User: The target is the exodeoxyribonuclease 7 small subunit from Clostridiaceae: MNLKLQSNDSFEVAIKKLEEIVMLLDEGKLTLDETLTLYEEGIRIYRYCNRKLDNAEQKISLMMNENKVPFDFAESDDFKGE

The starting binder is an antibody Fv: VH: QVQLQESGAEVMKPGASVKISCKATGYTFTDDDTEWVKQRPGHGLEWIGEIYPGNGSTYYNEKFKGKATFTADTSSNTAYMQLSSLTSEDSAVYYCARGYMAFEYWGQGTTLTVSS VL: DIELTQSPATLSVTPGDSVSLSCRASQSVVNLLHWYQQKSHESPRLLIKYASTLESGIPSRFSGSGSGTDFTLSINSVETEDFGMYFCQQNFLGPETFGGGTKLEIK

A model of the two together, with the target as the first chain:
């Protein structure tokens, strides 16, 4: 695995890359240019993960409206694809 | 114990296709990427790409797009690499490997010989 | 692609010598540089991960240093079992790449 976001990365793979980037940023031994490079890639991955979560939430909402049945489902703040 | 067992050596003609297998034991197959690496004498090690067996996501080195295709069968804990339109340049040892970031475990290698 | 340049191409030494192998990256890879040993007719074996972290089961005579673009694998008091090829590999941003290797051989 490398830290570059791929257009077909799963949510799980993208989260692993983001976690690694965050760990590198927290170590505090980076040059400014290295920090900016990692931060930019981290932001791309963060946005990508948010898009996947938004799409999943939208799909669940459509299923709930069409089926008109109660979901025994976690609260929205606990919903994630970790 | 973690093991990666590759399929046996192959002798192929130019223009054919071949499928190399990598069977994983001793770990959860779906937890980490399966990596594929090519080694030719005088060319060192080349990363071909990877597959995440948990959902089938693939990433290919641009040099190998159209040449290599990755699949995984989670029921048999086996990753596959297919090489198409074989040429003499494809003659090499092919490794599968596994690890989080570094390649911690390696298969024994599969020797492919493409002869005209 | 991030290019890794290893030097020297071949290093001839007597057992008991201490040696250093160089890997230079064309751009920063932070500490995402790993070292492998490959003996004749064997698969590569991970020695050092994240530039300096010794892999479990690897002898303490191996060590790694560097960050950014310049990295070193050191072997303190080379043993006869250490002869073979050594490769660096990066997996920072973009496709994974390997160095061309350094052959460590008996003088």
């Amino acid at each position: 695995m490398n830290l570059k976001l791929q257009s077909n990365d799963s949510f799980e793979v993208a989260i692993k890359k983001l976690e690694e980037i965050v760990m590198l940023l927290d170590e505090g031994k980076l040059t400014l240019d290295e920090t900016l490079t990692l931060y930019e890639e981290g932001i791309r991955i963060y946005r990508y993960c948010n898009r996947k979560l938004d799409n999943a939430e939208q799909k669940i909402s459509l299923m709930m409206n069409e089926n008109k049945v109660p979901f025994d489902f976690a609260e929205s703040d606990d919903f994630k694809g970790e | 114990q973690v093991q990666l067992q590759e399929s046996g050596a192959e002798v192929m003609k130019p223009g054919a296709s071949v499928k190399i297998s990598c069977k994983a034991t001793g770990y959860t197959f779906t937890d980490d990427d399966t990596e594929w690496v090519k080694q030719r004498p005088g060319h060192g090690l080349e990363w071909i790409g990877e597959i995440y067996p948990g959902n089938g996501s693939t990433y290919y080195n641009e040099k190998f797009k159209g040449k290599a295709t990755f699949t995984a069968d989670t029921s048999s804990n086996t990753a596959y690499m297919q090489l198409s339109s074989l040429t003499s340049e494809d003659s090499a040892v092919y490794y599968c490997a596994r690890g989080y970031m570094a390649f911690e475990y390696w298969g024994q290698g599969t020797t492919l010989t493409v002869s005209s | 692609d991030i290019e890794l340049t290893q030097s020297p191409a071949t290093l001839s030494v007597t057992p008991g010598d201490s040696v250093s192998l160089s890997c230079r990256a064309s751009q920063s890879v932070v500490n995402l540089l790993h070292w492998y040993q490959q003996k004749s007719h064997e698969s590569p074996r991970l020695l050092i991960k994240y530039a300096s972290t010794l892999e479990s089961g690897i002898p303490s005579r191996f060590s790694g240093s560097g960050s950014g673009t310049d990295f070193t694998l050191s072997i303190n008091s080379v043993e006869t079992e250490d002869f073979g090829m050594y490769f660096c590999q990066q997996n920072f941003l973009g496709p994974e790449t390997f160095g061309g290797g350094t052959k460590l051989e008996i003088k």

Where do they meet?

Advisor: The Fv grips the target's N-terminal loop and nearby helices. With each chain numbered sequentially, heavy-chain Glu35 and Glu50 and light-chain Asn91 and Glu96 hydrogen-bond to the backbone of target Met1. CDR-L3 follows target Asn2 to Lys4, while other loops reach target Ser10, Lys16, Glu20 and Glu34. None of these antibodies has been made or assayed; structures and binding effects alike are predictions.

User: What does the first step, heavy-chain S57T with light-chain G94P, do?

Advisor: It is predicted to weaken binding. In CDR-L3, Gly94 makes a backbone hydrogen bond to target Asn2. Proline, lacking an amide hydrogen, only rests against target Asn2, Lys4 and Gln6, and light-chain Glu96 also loses its bond to Asn2. Heavy-chain residue 57 stays peripheral, so proline is the likelier cause, though the swaps are not separated.

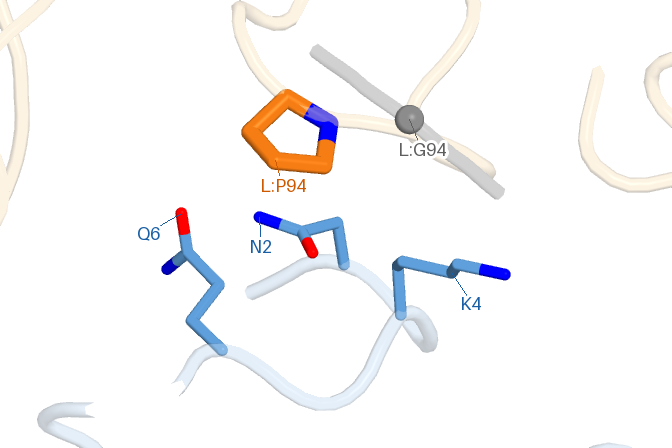
Light-chain G94P, with the old side chain gray, the new one orange, and target Asn2, Lys4 and Gln6 blue. Each close-up shows one of several predicted models, with close polar atoms joined by dashes; the text counts only contacts that most of the models share.

User: And light-chain E96F?

Advisor: Predicted affinity is far lower. Glu96 hydrogen-bonds to target Met1 and Asn2, and with phenylalanine no reliable complex emerges. A bulky ring unable to form those bonds probably suits this polar spot poorly.

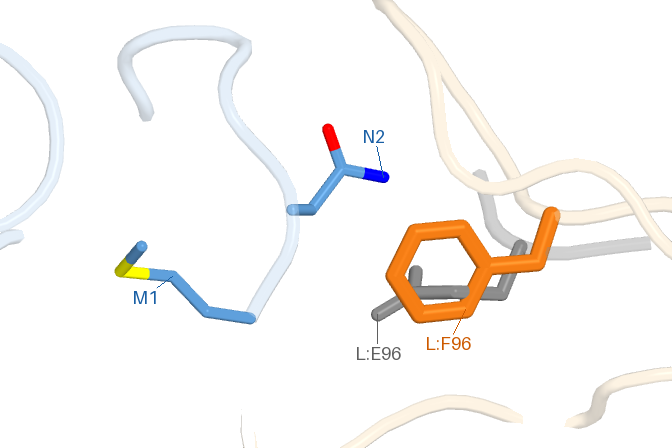
Light-chain E96F beside target Met1 and Asn2.

User: What about heavy-chain Y59L with light-chain Y50W?

Advisor: Predicted affinity is about unchanged, so the parent, the best design so far, stays. Leucine in CDR-H2 keeps tyrosine's contact with target Gln6. Tryptophan in CDR-L2 gives up a hydrogen bond to target Glu20 and only grazes it. The contacts do not explain why that loss costs so little.

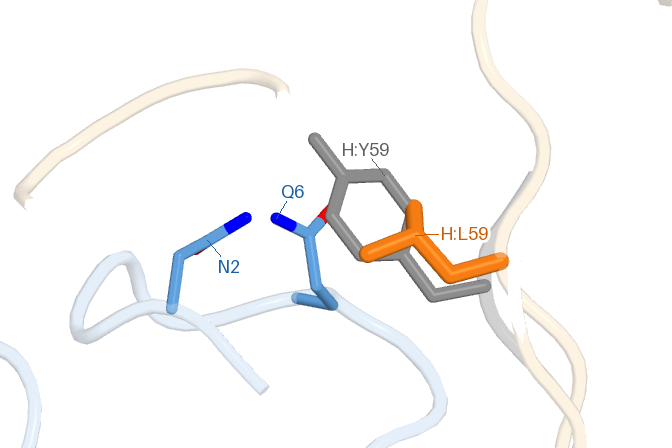
Heavy-chain Y59L near target Asn2 and Gln6.

User: Heavy-chain S57D with light-chain V30W?

Advisor: This pair is expected to hurt badly. Val30 in CDR-L1 lies against target Glu34, while Ser57 skims target Asn8, Asp9 and Ser10. The variant cannot be placed with confidence. Tryptophan may crowd the helix, or aspartate may repel Asp9.

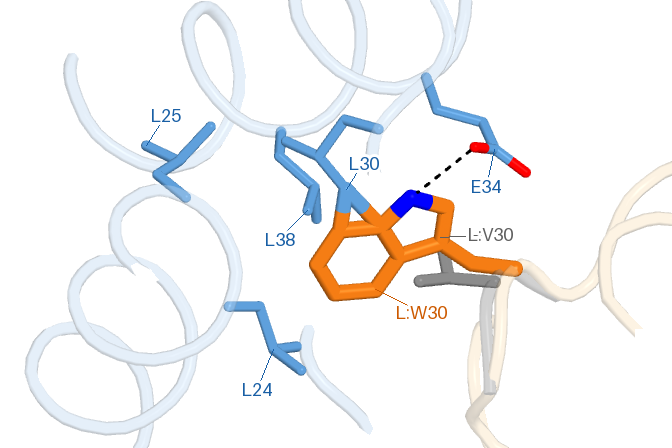
Light-chain V30W among target Leu24, Leu30, Glu34 and Leu38.

User: How about heavy-chain Y52A/N55W/M101Q with light-chain L93I?

Advisor: Binding is predicted to weaken sharply. In the parent, heavy-chain Tyr52 covers target Val13, Asn55 bonds to target Ser10, and Met101 nestles against target Met1, Leu3 and Glu20. Light-chain Leu93 meets target Leu3, Lys4 and Glu41. Lost hydrophobic packing is plausible, but the variant has no dependable structure, and no single swap can be blamed.

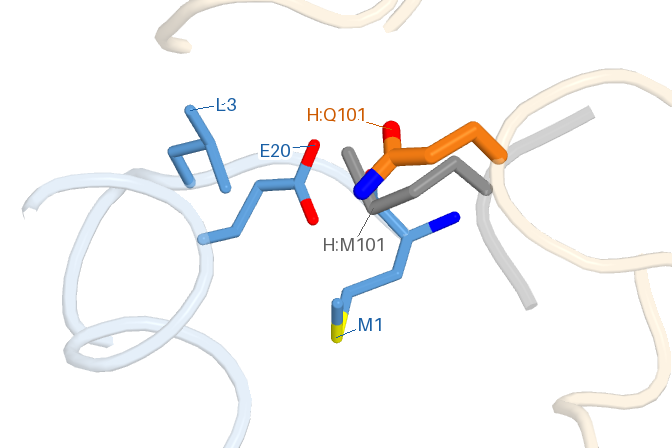
Heavy-chain M101Q with target Met1, Leu3 and Glu20.

User: And heavy-chain N55D alone?

Advisor: It is expected to help, and the variant becomes the parent. Aspartate keeps this CDR-H2 position's hydrogen bond to target Ser10, although it brings a like charge near target Glu12. A charged acceptor may make a better bond, but the contacts alone do not explain the gain.

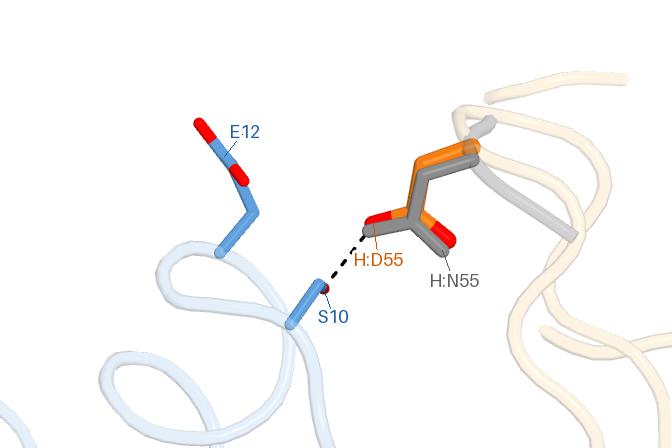
Heavy-chain N55D beside target Ser10 and Glu12.

User: What comes of heavy-chain Y100G with light-chain F92Y/G94S/E96Q?

Advisor: Predicted affinity is higher, and all four swaps carry forward. In CDR-H3, Gly100 gives up tyrosine's contacts with target Lys16 and Glu20. In CDR-L3, Tyr92 leaves target Thr37 and Leu38 for Lys4, adding a backbone bond there; Ser94 bonds to target Gln6; and Gln96 only brushes target Met1 and Asn2. Heavy-chain Asp33 gains a bond to Met1, perhaps standing in for Glu96. The grip seems to reorganize around the target's N-terminal loop, with no swap individually earning the credit.

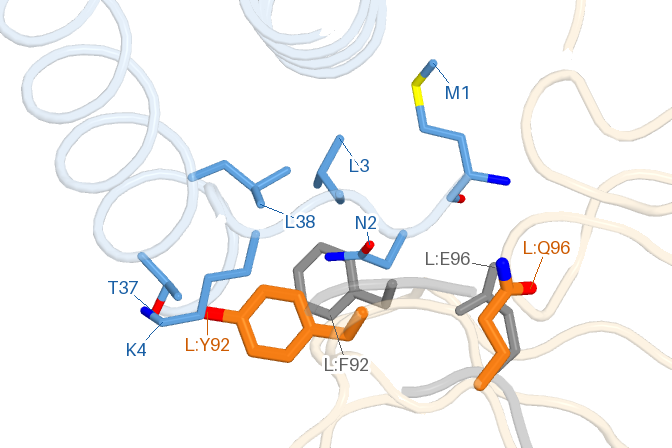
Light-chain F92Y/E96Q with target Met1 to Lys4, Thr37 and Leu38.

User: Heavy-chain D31Q/G99D with light-chain T53I/S94R?

Advisor: These are expected to hurt greatly. The parent's heavy-chain Asp31 makes a backbone bond to target Lys16, Gly99 sits by target Met1, and light-chain Thr53 is peripheral. No convincing binding mode remains. Arginine may be too large where Ser94 bonds to target Gln6, or Asp99 may crowd Met1, but neither is isolated.

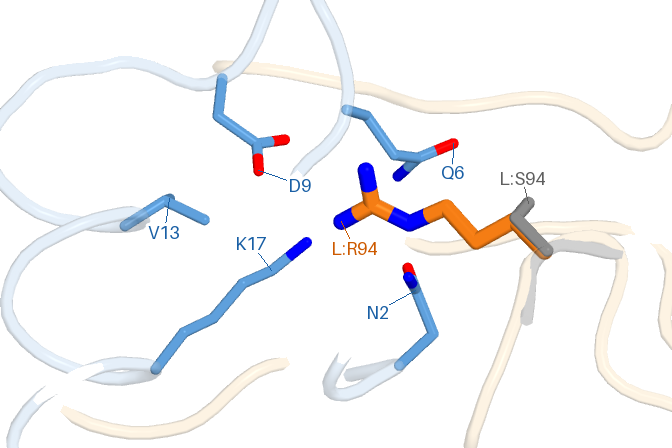
Light-chain S94R, overlaid on the parent's pose, with target Asn2, Gln6, Asp9, Val13 and Lys17.

User: What does light-chain L93F do?

Advisor: It is predicted to strengthen binding and joins the parent. Both side chains lie against target Lys4, and neighbouring light-chain Ser94 now also fits against target Gln6. The flat ring may cover the hydrocarbon stretch of lysine better than leucine does.

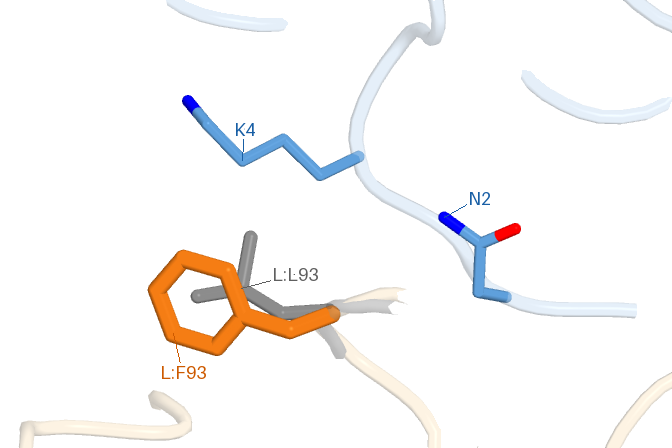
Light-chain L93F beside target Asn2 and Lys4.

User: And light-chain Y92K?

Advisor: Predicted affinity is much lower. Tyr92 lies against target Leu3 and Lys4, with backbone bonds to target Asn2 and Lys4. The lysine variant has no trustworthy placement. Lysine could make the same backbone bonds, which suggests that the ring helps hold them in position.

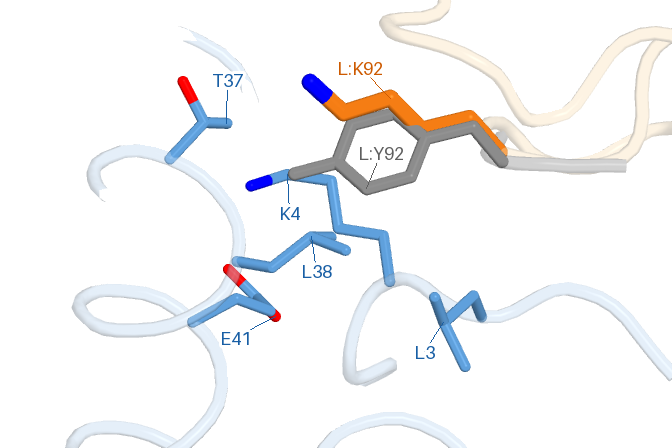
Light-chain Y92K, overlaid on the parent's pose, with target Leu3, Lys4, Thr37, Leu38 and Glu41.

User: What about light-chain Y92R?

Advisor: It too is predicted to weaken binding severely, again leaving the complex uncertain. Arginine also replaces the ring with a flexible, positive side chain near target Leu3 and Lys4. Lost packing and charge repulsion would each fit both results.

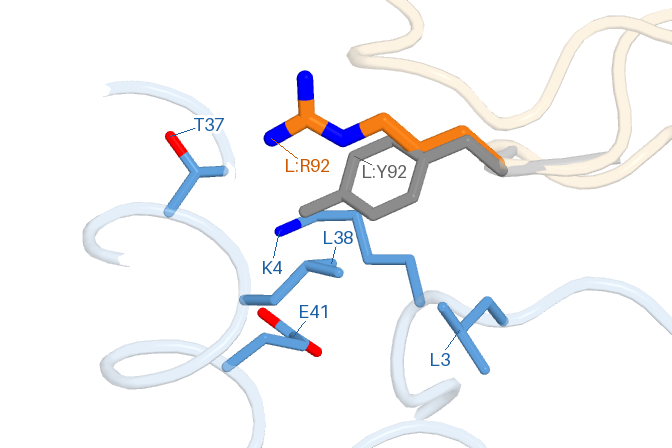
Light-chain Y92R, overlaid on the parent's pose, with target Leu3, Lys4, Thr37, Leu38 and Glu41.

User: Heavy-chain E35I with light-chain Y50W?

Advisor: This step is expected to hurt. Isoleucine in CDR-H1 loses glutamate's bond to the target Met1 backbone and finds no lasting contact. Tryptophan touches target Glu20 and Leu24 but drops the hydrogen bond to Glu20. Since Y50W also appears in the earlier neutral pair, suspicion falls on E35I, although the parents differ.

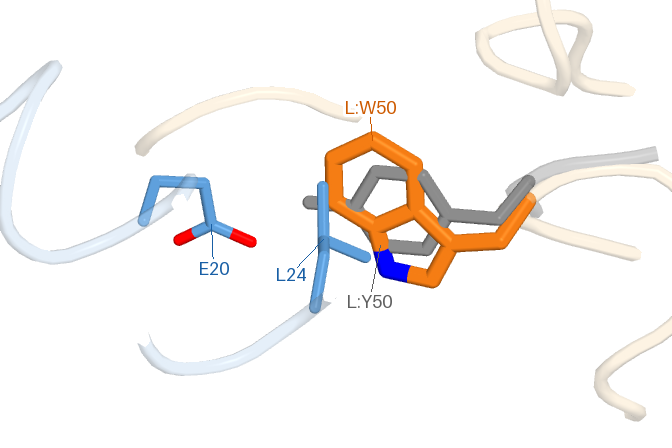
Light-chain Y50W beside target Glu20 and Leu24.

User: How does light-chain S94G fare?

Advisor: Predicted affinity is far lower. Ser94 fits against target Asn2 and Gln6 and hydrogen-bonds to Gln6, whereas glycine offers only a backbone bond to Asn2. This reversal isolates one of the four swaps adopted together, and suggests that the small polar side chain matters greatly in this parent.

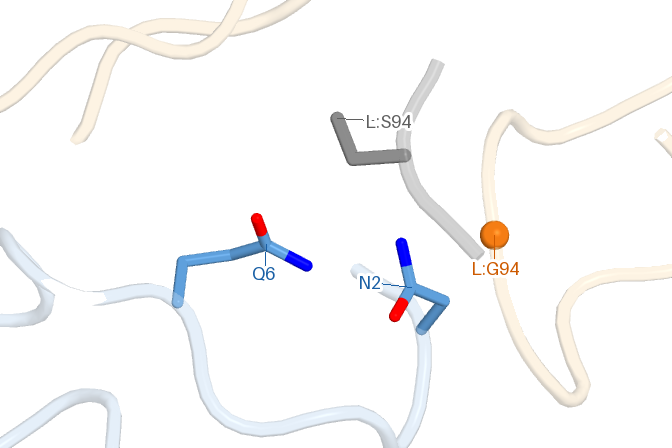
Light-chain S94G with target Asn2 and Gln6.

User: And heavy-chain G100Y with light-chain Y92F/F93L/S94G?

Advisor: Together they are predicted to weaken binding greatly. Starting contacts return: heavy-chain Tyr100 meets target Met1 and Lys16, while light-chain Phe92 and Leu93 reach target Leu38 and Glu41, respectively. However, both light-chain residues let go of target Lys4, and serine's bond to target Gln6 disappears. S94G alone is already very costly in the predictions, so the other swaps' shares are unclear.

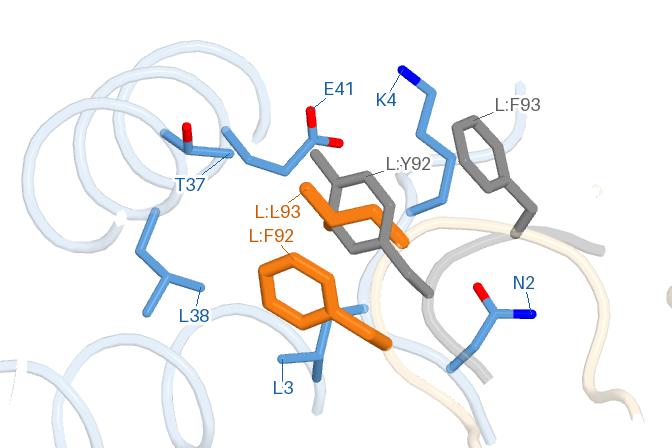
Light-chain Y92F/F93L with target Asn2, Leu3, Lys4, Thr37, Leu38 and Glu41.

User: What about heavy-chain G54E with light-chain N91Q?

Advisor: The pair is expected to help, and both are kept. Gly54 in CDR-H2 has no stable contact, whereas glutamate forms a salt bridge with target Lys16. Gln91 preserves asparagine's bonds to the backbone of target Met1 and Leu3, and heavy-chain Tyr59 settles along target Asn8 to Ser10. The salt bridge is the most evident explanation, but glutamine may contribute.

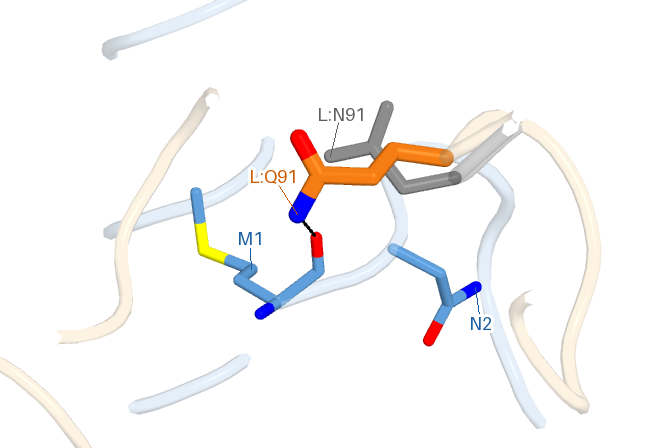
Light-chain N91Q beside target Met1 and Asn2.

User: Which design comes out best overall?

Advisor: The one carrying heavy-chain G54E/N55D/Y100G and light-chain N91Q/F92Y/L93F/G94S/E96Q. Its predicted affinity is far higher than the starting antibody's, and its interface is modelled with confidence.

Its sequence is: VH: QVQLQESGAEVMKPGASVKISCKATGYTFTDDDTEWVKQRPGHGLEWIGEIYPEDGSTYYNEKFKGKATFTADTSSNTAYMQLSSLTSEDSAVYYCARGGMAFEYWGQGTTLTVSS VL: DIELTQSPATLSVTPGDSVSLSCRASQSVVNLLHWYQQKSHESPRLLIKYASTLESGIPSRFSGSGSGTDFTLSINSVETEDFGMYFCQQQYFSPQTFGGGTKLEIK

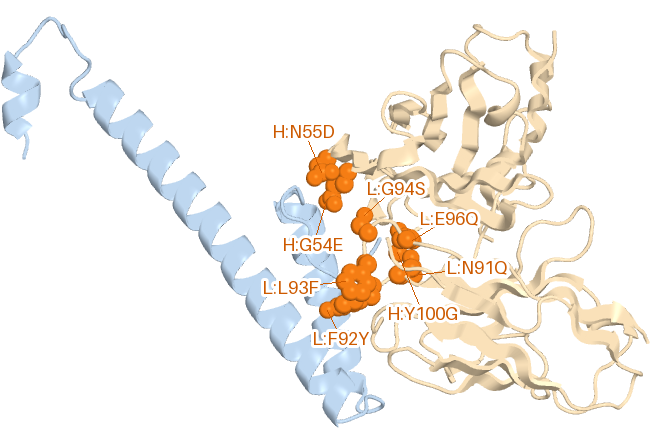
The whole final complex, with the target pale blue, the binder pale orange, and side chains that differ from the start as orange spheres.

User: So what does this target want from a binder?

Advisor: The predictions favor a polar pocket around the backbone of target Met1, built from acidic heavy-chain Asp33, Glu35 and Glu50 and an amide at light-chain 91. Along target Asn2 to Gln6, they favor backbone pairing with CDR-L3, aromatic rings at light-chain 92 and 93 against target Lys4, and serine at light-chain 94.

In CDR-H2, the favored design has acids at 54 and 55 for target Lys16 and Ser10, and tyrosines at 52 and 59 around target Val13. Heavy-chain Met101 and light-chain Val30 supply further packing.

The predictions argue against lysine or arginine at light-chain 92, glycine at 94 and phenylalanine at 96. Less certainly, because the evidence comes from combined swaps, they also disfavor proline or arginine at light-chain 94, tryptophan at light-chain 30, and a hydrophobic replacement for heavy-chain Glu35.